User: The target is a DUF7344 domain-containing protein from Haladaptatus.

Target sequence: MPSAPKRLTNRELAERSHSTSRSDVPLNVLFRILSDRVRRRLLLLLSSGDGWISIDELADELLAERDATSRESLLVALHHTHLPQMADAGLLAYDSETDAVRYRSDARLERLLDEITAFDG

Starting minibinder: PSRFEREFRRLERLHRRGVAGEAGPAEEAGLRELSRLAERMARLVTDPDERGFIALARAYLRLQQ

Structure prediction before any mutation:
């Protein structure tokens, strides 16, 4: 009999899919979060990554797209406006020790981002 | 904010209050009007920030249904 202990069962695969399909953020909250261009960019960056990312790295990613704002102004906006609102909405966790955030996906958010991206395509 | 954004936010607020009280024909008419407005503006607006909001509005309205 073959012994392949790393093979996942159909149930384990279904549980992984279910755990990534959270949809508990109210739609009007998602609408308000997504109404800002910087927050749309942040969510696209965060959804394409995995794990924790520092706020400094997020700022560098945003600036690489020829943004007119200064790095200092962007960091202030991230720390005091954008990331707190996203955290309050339950879309990210913040670690004050490392000054980093981690994305918490939401199924309706992901669908909204897909629709926004397809519209510009 | 653009005229479209201000009008959309006003109508969305009214819709939200209608859902809290019980949906009816006036609320459904409001959603249809928002949808027509969003589609008209999608064909007319070239400004990137306004286009971003219009895309969001269209996606939002689809999920309301």
């Amino acid at each position: 009999m073959p012994s392949a202990p790393k093979r996942l069962t159909n149930r384990e695969l279904a549980e992984r899919s279910h755990s990534t399909s959270r949809s508990d953020v109210p739609l009007n909250v998602l609408f308000r979060i997504l109404s800002d261009r910087v927050r749309r960019r942040l969510l696209l960056l965060l959804s394409s990554g995995d794990g924790w990312i520092s706020i400094d790295e997020l700022a560098d990613e945003l600036l690489a797209e020829r943004d007119a704002t200064s790095r200092e102004s962007l960091l202030v906006a991230l720390h005091h406006t954008h990331l707190p609102q996203m955290a309050d909405a339950g879309l990210l966790a913040y670690d004050s020790e490392t000054d980093a955030v981690r994305y918490r996906s939401d199924a309706r958010l992901e669908r909204l981002l897909d629709e926004i991206t397809a519209f510009d395509g | 904010p653009s005229r479209f954004e201000r009008e959309f936010r006003r109508l969305e607020r009214l819709h939200r209050r209608g859902v809290a009280g019980e949906a009816g024909p006036a609320e459904e008419a409001g959603l249809r009007e928002l949808s027509r407005l969003a589609e008209r503006m999608a064909r007319l607006v070239t400004d990137p920030d306004e286009r971003g909001f219009i895309a969001l509005a269209r996606a939002y309205l689809r999920l309301q249904q």

Advisor: Every structure and effect described here comes from computer prediction, not measurement.

User: What happens with G52S and A59I, both in the binder's third helix?

Advisor: Gly52 grazes the target's Arg40, and Ala59 rests against its Leu112 and Glu115. The pair is predicted to be damaging, so the starting design remains the baseline. The mutant has no reliable pose. Branched isoleucine may not fit, but either swap could be responsible.

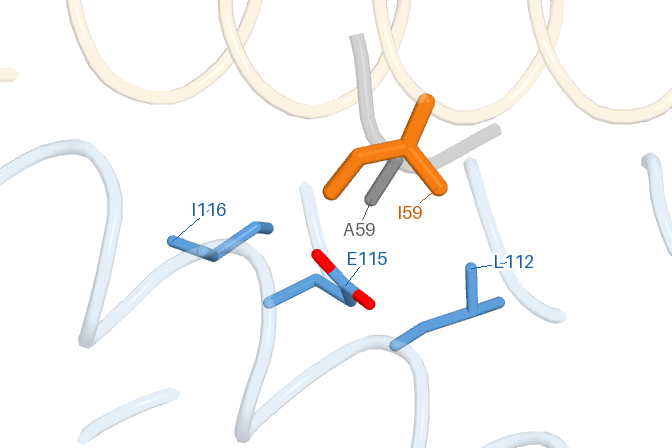
A59I beside Leu112, Glu115 and Ile116, with the old side chain gray, the new one orange and target residues blue. Only one of the repeated predictions is pictured each time, with dashes for its possible hydrogen bonds; the text follows the consensus of the predictions, so the two can differ.

User: What about R51I with Q64M?

Advisor: In the same helix, Arg51 lies against the target's Phe119, while Gln64 brushes its Leu27. The modelled interaction gets weaker. With the binder's placement uncertain, the effects of losing these two polar side chains cannot be separated.

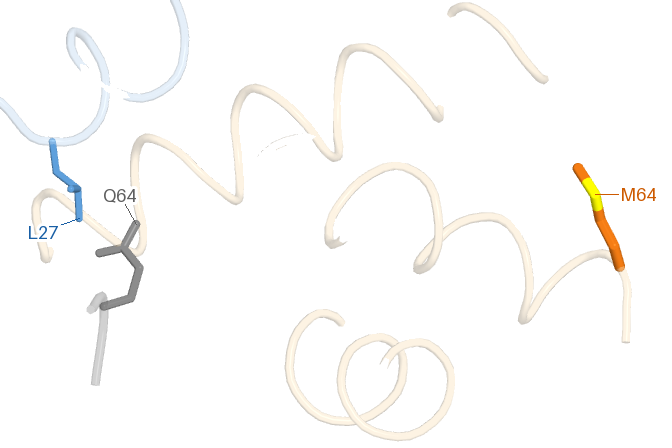
Q64M near the target's Leu27, overlaid on the baseline pose.

User: And F4E, in the first helix?

Advisor: Phe4 has no consistent contact with the target. The swap is expected to hurt, and no dependable pose emerges. The ring may support the binder's own fold.

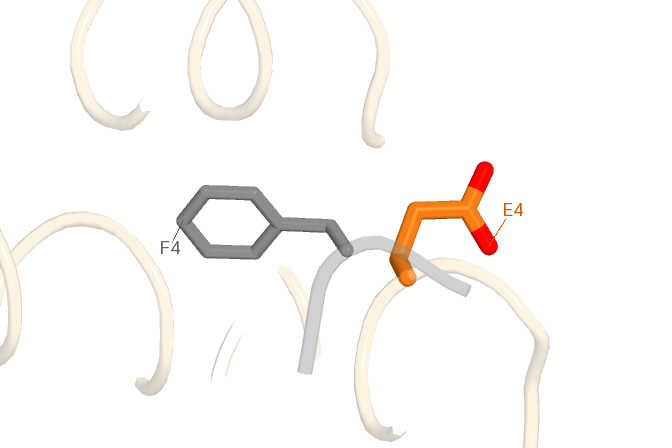
F4E overlaid on the baseline pose, with no target residue nearby.

User: How do F8Y and F53Q fare together?

Advisor: The binder's Phe8 and Phe53 both touch the target's Phe31, and Phe53 also meets its Ser35. This mutant is predicted to destabilize the complex and cannot be placed with confidence. Both swaps add polarity, which may suit that aromatic surface poorly.

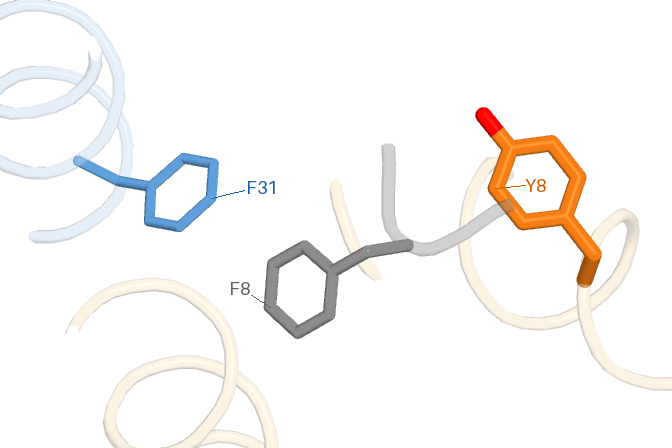
F8Y by the target's Phe31, overlaid on the baseline pose.

User: What does A59W with R62E do?

Advisor: Ala59 sits against the target's Leu112 and Glu115, and Arg62 forms a salt bridge with that glutamate. The combination is predicted to be damaging, leaving the pose unresolved. Tryptophan could crowd the site, Glu62 could repel Glu115, or both.

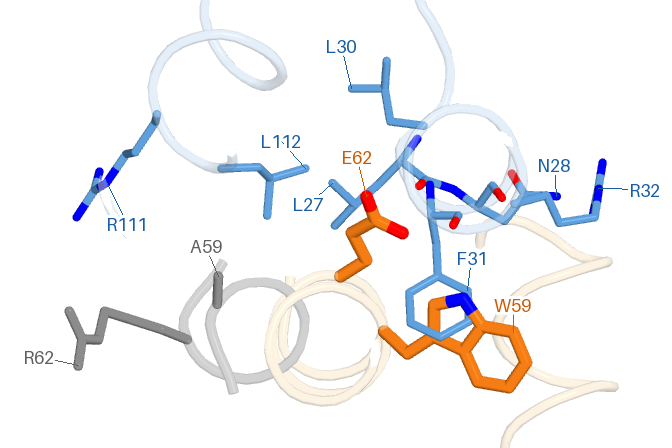
A59W and R62E overlaid on the baseline pose, with target residues including Phe31, Arg111 and Leu112.

User: And Y60F?

Advisor: Tyr60, in the third helix, lies against the target's Leu27 and Phe31. The modelled interaction weakens, and no trustworthy pose remains. Only a hydroxyl is removed, and the contacts do not explain why that matters.

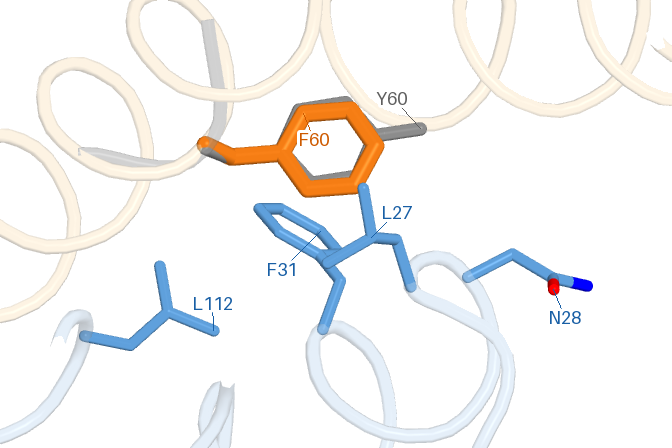
Y60F beside the target's Leu27, Asn28, Phe31 and Leu112.

User: What about F4T?

Advisor: Phe4, again, makes no lasting target contact. Threonine is expected to hurt, with the pose uncertain. Like glutamate, it may deprive the binder of a ring that supports its fold.

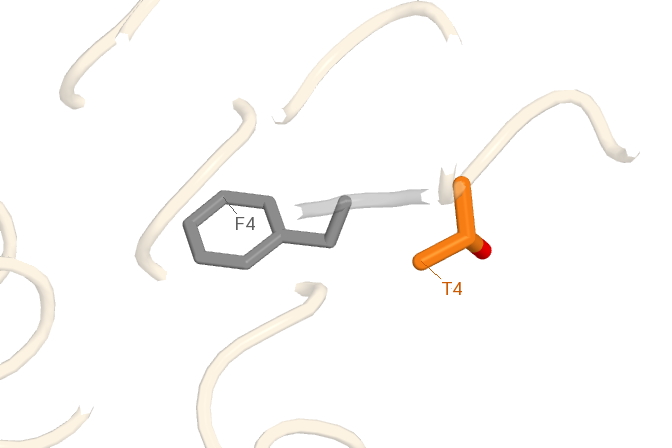
F4T overlaid on the baseline pose, with no target residue in range.

User: How does G52Q fare?

Advisor: Gly52 only skims the target's Arg40. The modelled interaction gets much stronger, making this the new baseline. Gln52 hydrogen-bonds to Arg40 and packs against both it and the target's Ile116. The binder's Leu56 trades Ser35 for Leu112, which Ala59 leaves. A long polar side chain probably fills space that glycine leaves empty, and it also suits a helix better.

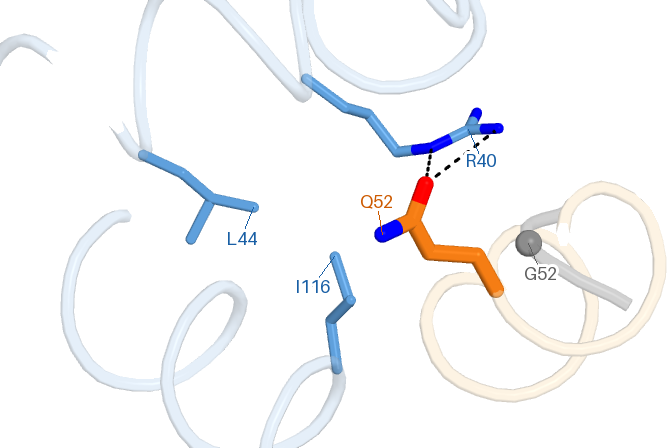
G52Q among the target's Arg40, Leu44 and Ile116.

User: What if E5Q and Q52E are added?

Advisor: Glu5, in the first helix, has no regular target contact, while Gln52 has that hydrogen bond and packing. The pair is predicted to be advantageous, and both swaps carry forward. Glu52 keeps the packing and forms salt bridges with the target's Arg40 and Arg41, while Gln5 just reaches its Ser35. Charge pairing is a plausible reason, though neither swap is tested alone.

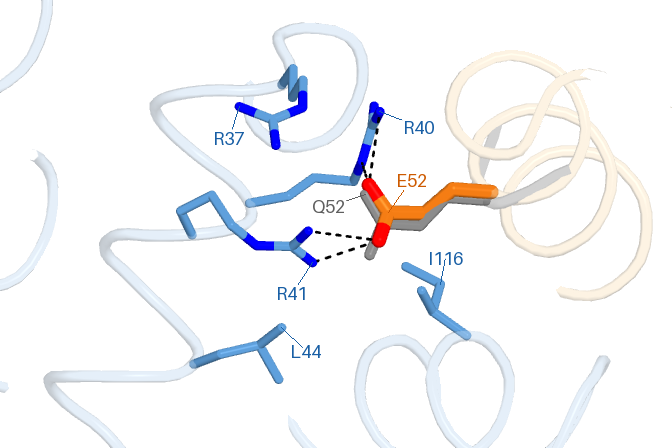
Q52E with the target's Arg37, Arg40, Arg41, Leu44 and Ile116.

User: And E52D with L56M?

Advisor: Glu52 bridges those two arginines, and Leu56 nestles against the target's Phe31, Leu34 and Ile116. This mutant is predicted to destabilize the complex severely, so the baseline stands. Asp52 still touches Arg40 but loses both salt bridges and Ile116, while Met56 keeps leucine's partners. Aspartate may be too short, although flexible methionine could share the blame.

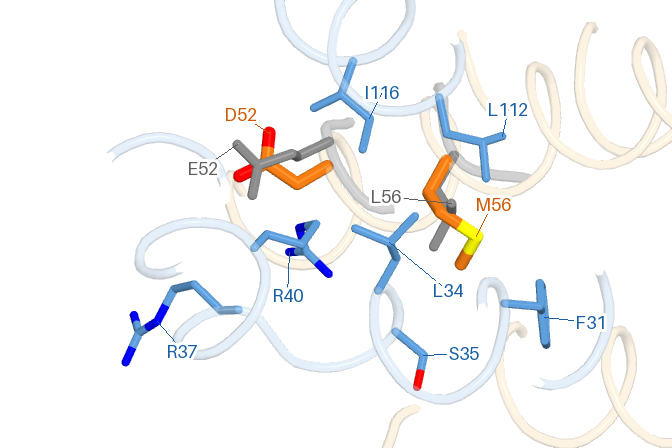
L56M and E52D with target residues including Phe31, Leu34, Arg40 and Ile116.

User: What does E52G do?

Advisor: Glu52 pairs with the target's Arg40 and Arg41 and leans on its Ile116. Returning to glycine is expected to hurt. Gly52 hardly reaches Arg40, and small gains elsewhere, including a backbone hydrogen bond between the binder's Asp49 and Arg40, apparently do not compensate in this baseline.

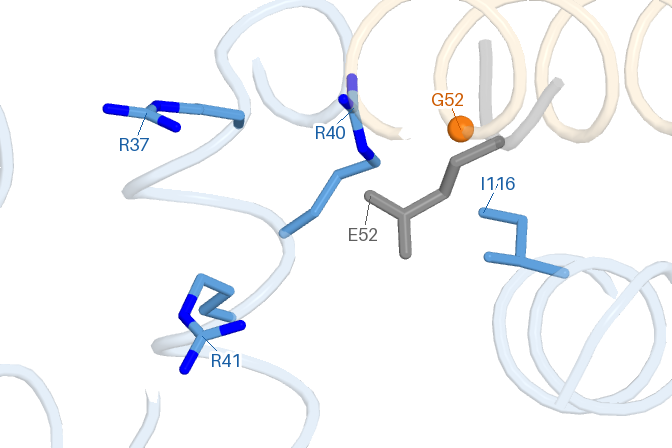
E52G near the target's Arg37, Arg40, Arg41 and Ile116.

User: What about H15F, in the first helix?

Advisor: His15 makes no consistent contact with the target. The swap is predicted to stabilize the complex greatly and joins the baseline. The binder shifts, setting Phe15 against the target's Phe31 and Val19 against its Asn28, Phe31 and Arg32. The binder's Phe8 and Arg9 leave Phe31, and its Arg51 loses a salt bridge with Asp120. A nonpolar ring meeting another ring probably anchors the new arrangement.

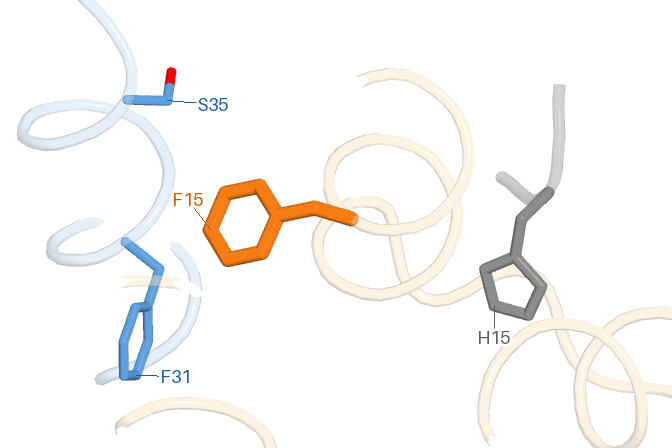
H15F by the target's Phe31 and Ser35, with the previous binder overlaid on the new pose.

User: And V19A?

Advisor: Val19 now lies against the target's Asn28, Phe31 and Arg32. Alanine is predicted to be highly damaging, and no credible pose survives. Valine's two extra methyl groups likely supply packing that this arrangement needs.

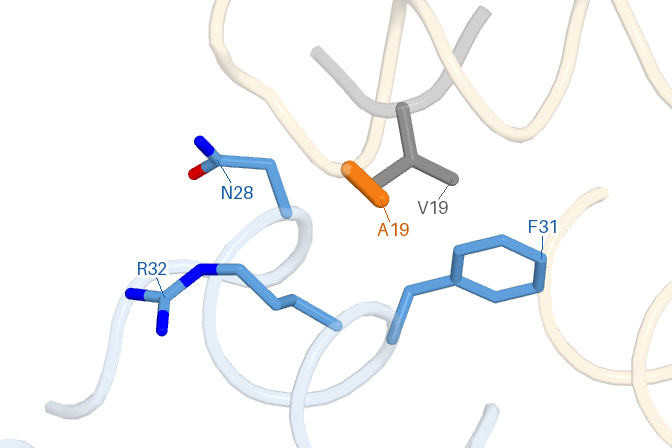
V19A beside the target's Asn28, Phe31 and Arg32.

User: How does E52K fare?

Advisor: In this baseline, Glu52 bridges the target's Arg40 and Arg41 and touches its Thr117. The modelled interaction becomes far weaker. Lys52 contacts only Ile116, probably because the arginines repel its positive charge. The binder's Arg51 regains its salt bridge with Asp120, apparently to little effect.

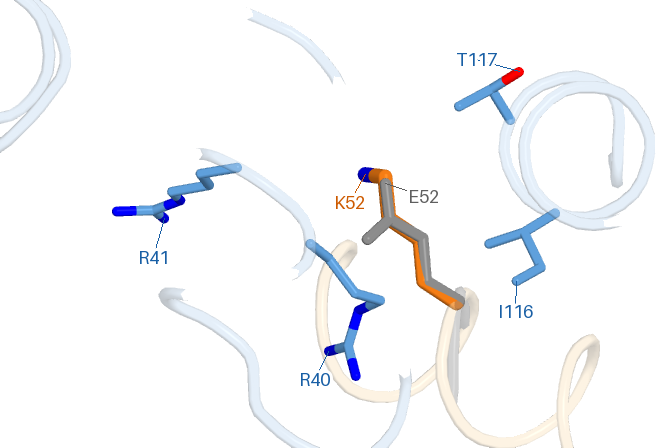
E52K with the target's Arg40, Arg41, Ile116 and Thr117.

User: What happens with F15E?

Advisor: The binder's Phe15 rests on the target's Phe31. The swap is expected to hurt badly. Glu15 finds no stable partner, and the binder shifts, with Phe8 returning to Phe31 and Val19 losing all three contacts. A charged side chain seems unable to hold the helix against that ring.

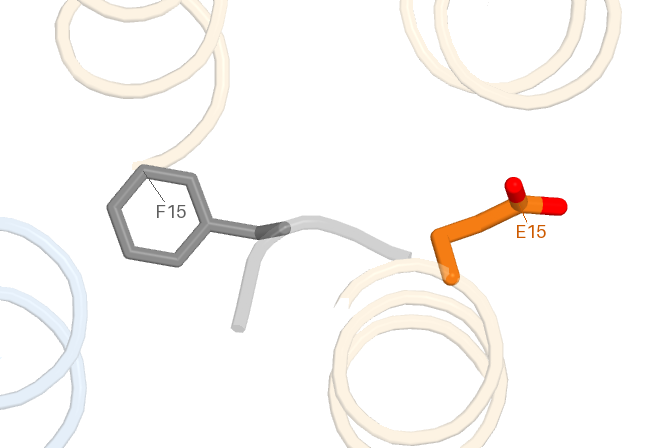
F15E with the baseline binder overlaid on the mutant's pose and no target residue nearby.

User: And F15M?

Advisor: This replaces the same ring against the target's Phe31. Methionine is predicted to destabilize the complex substantially. Met15 still touches Phe31, but the pose moves and the binder's Leu63 loses that contact. Being nonpolar appears insufficient, so phenylalanine's flat, rigid shape probably matters.

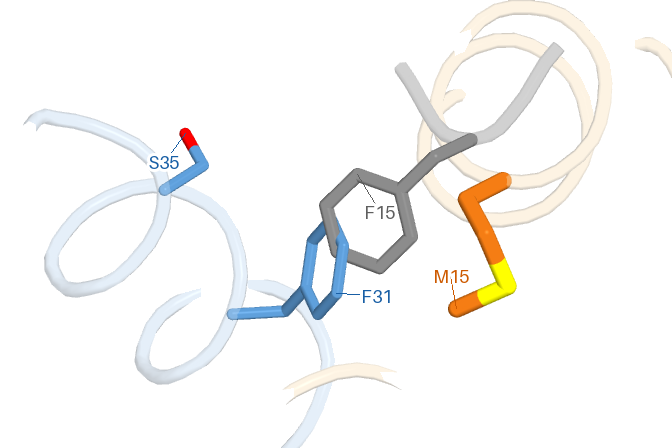
F15M next to the target's Phe31 and Ser35.

User: What does E52G do now that Phe15 is present?

Advisor: Glu52 has its salt bridges to the target's Arg40 and Arg41, plus the Thr117 contact. This time glycine is predicted to be tolerated, with about the same result as the baseline, which stays. Gly52 only brushes Arg40 and Ile116, while the binder's Ile54, Ala55 and Arg58 settle against the target's Phe119. That packing, together with the Phe15 anchor, may make the salt bridges dispensable.

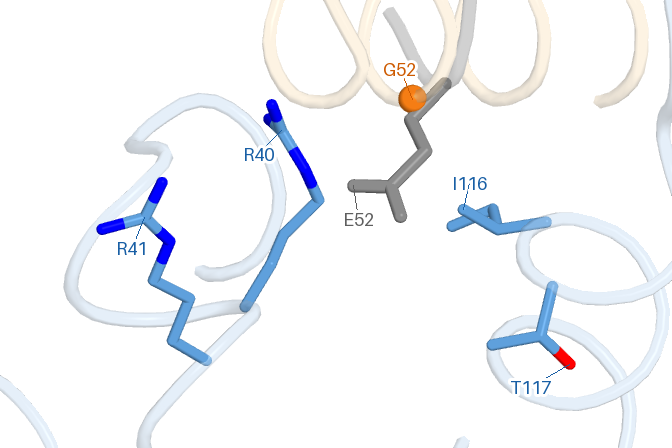
E52G among the target's Arg40, Arg41, Ile116 and Thr117.

User: And E52S?

Advisor: It replaces the same glutamate, paired with the same two arginines. The modelled interaction is essentially unchanged, and the baseline keeps Glu52. Ser52 hydrogen-bonds to the target's Arg40, the binder's Phe53 also reaches Arg40, and Ile54 and Ala55 meet the target's Phe119. These contacts may offset the lost charge pairing.

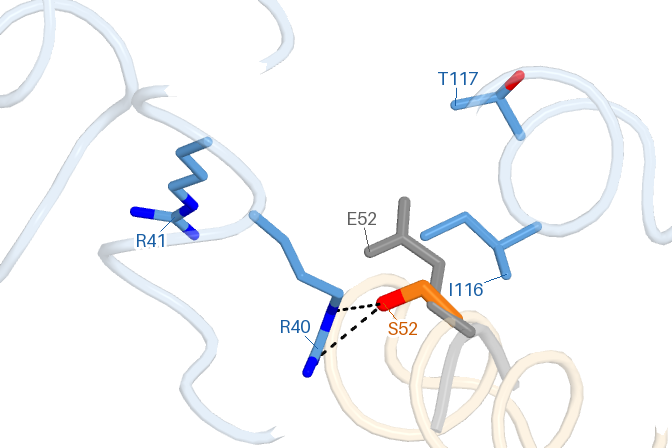
E52S beside the target's Arg40, Arg41, Ile116 and Thr117.

User: Which design comes out best overall?

Advisor: The one carrying E5Q, H15F and G52E. Its interface is modelled with confidence, and its predicted interaction is far stronger than the starting design's.

Final sequence: PSRFQREFRRLERLFRRGVAGEAGPAEEAGLRELSRLAERMARLVTDPDEREFIALARAYLRLQQ

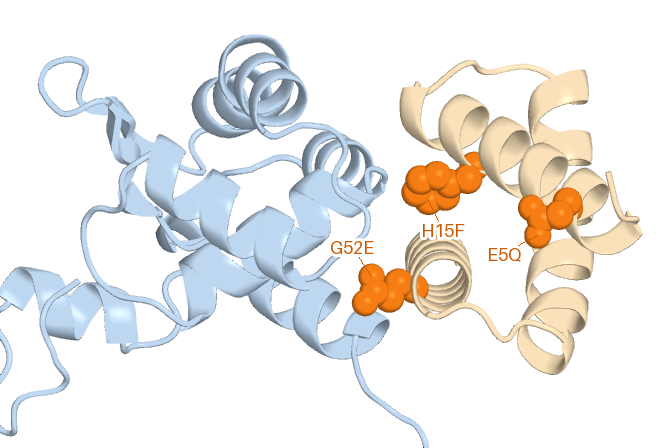
The final complex, with the target pale blue, the binder pale orange and side chains that differ from the start as orange spheres.

User: What does this target want from a binder?

Advisor: The predictions favor nonpolar packing around the target's Phe31. The binder's first helix supplies an aromatic ring with Phe15 and a branched side chain with Val19. From the third helix, Leu56, Tyr60 and Leu63 surround the same ring, while Ala55 and Leu56 cover the target's Ile116.

They also favor complementary charges. The binder's Asp49 and Glu52 face the target's Arg37, Arg40 and Arg41, and its Arg62 pairs with Glu115, though Asp49 is never varied and Arg62 never alone. With Phe15 present, glycine or serine does about as well as glutamate at position 52.

The predictions argue against lysine at 52, glutamate or methionine at 15, and alanine at 19. In the starting design they also disfavor removing Tyr60's hydroxyl or giving Phe4 a polar replacement, even though Phe4 has no regular contact with the target.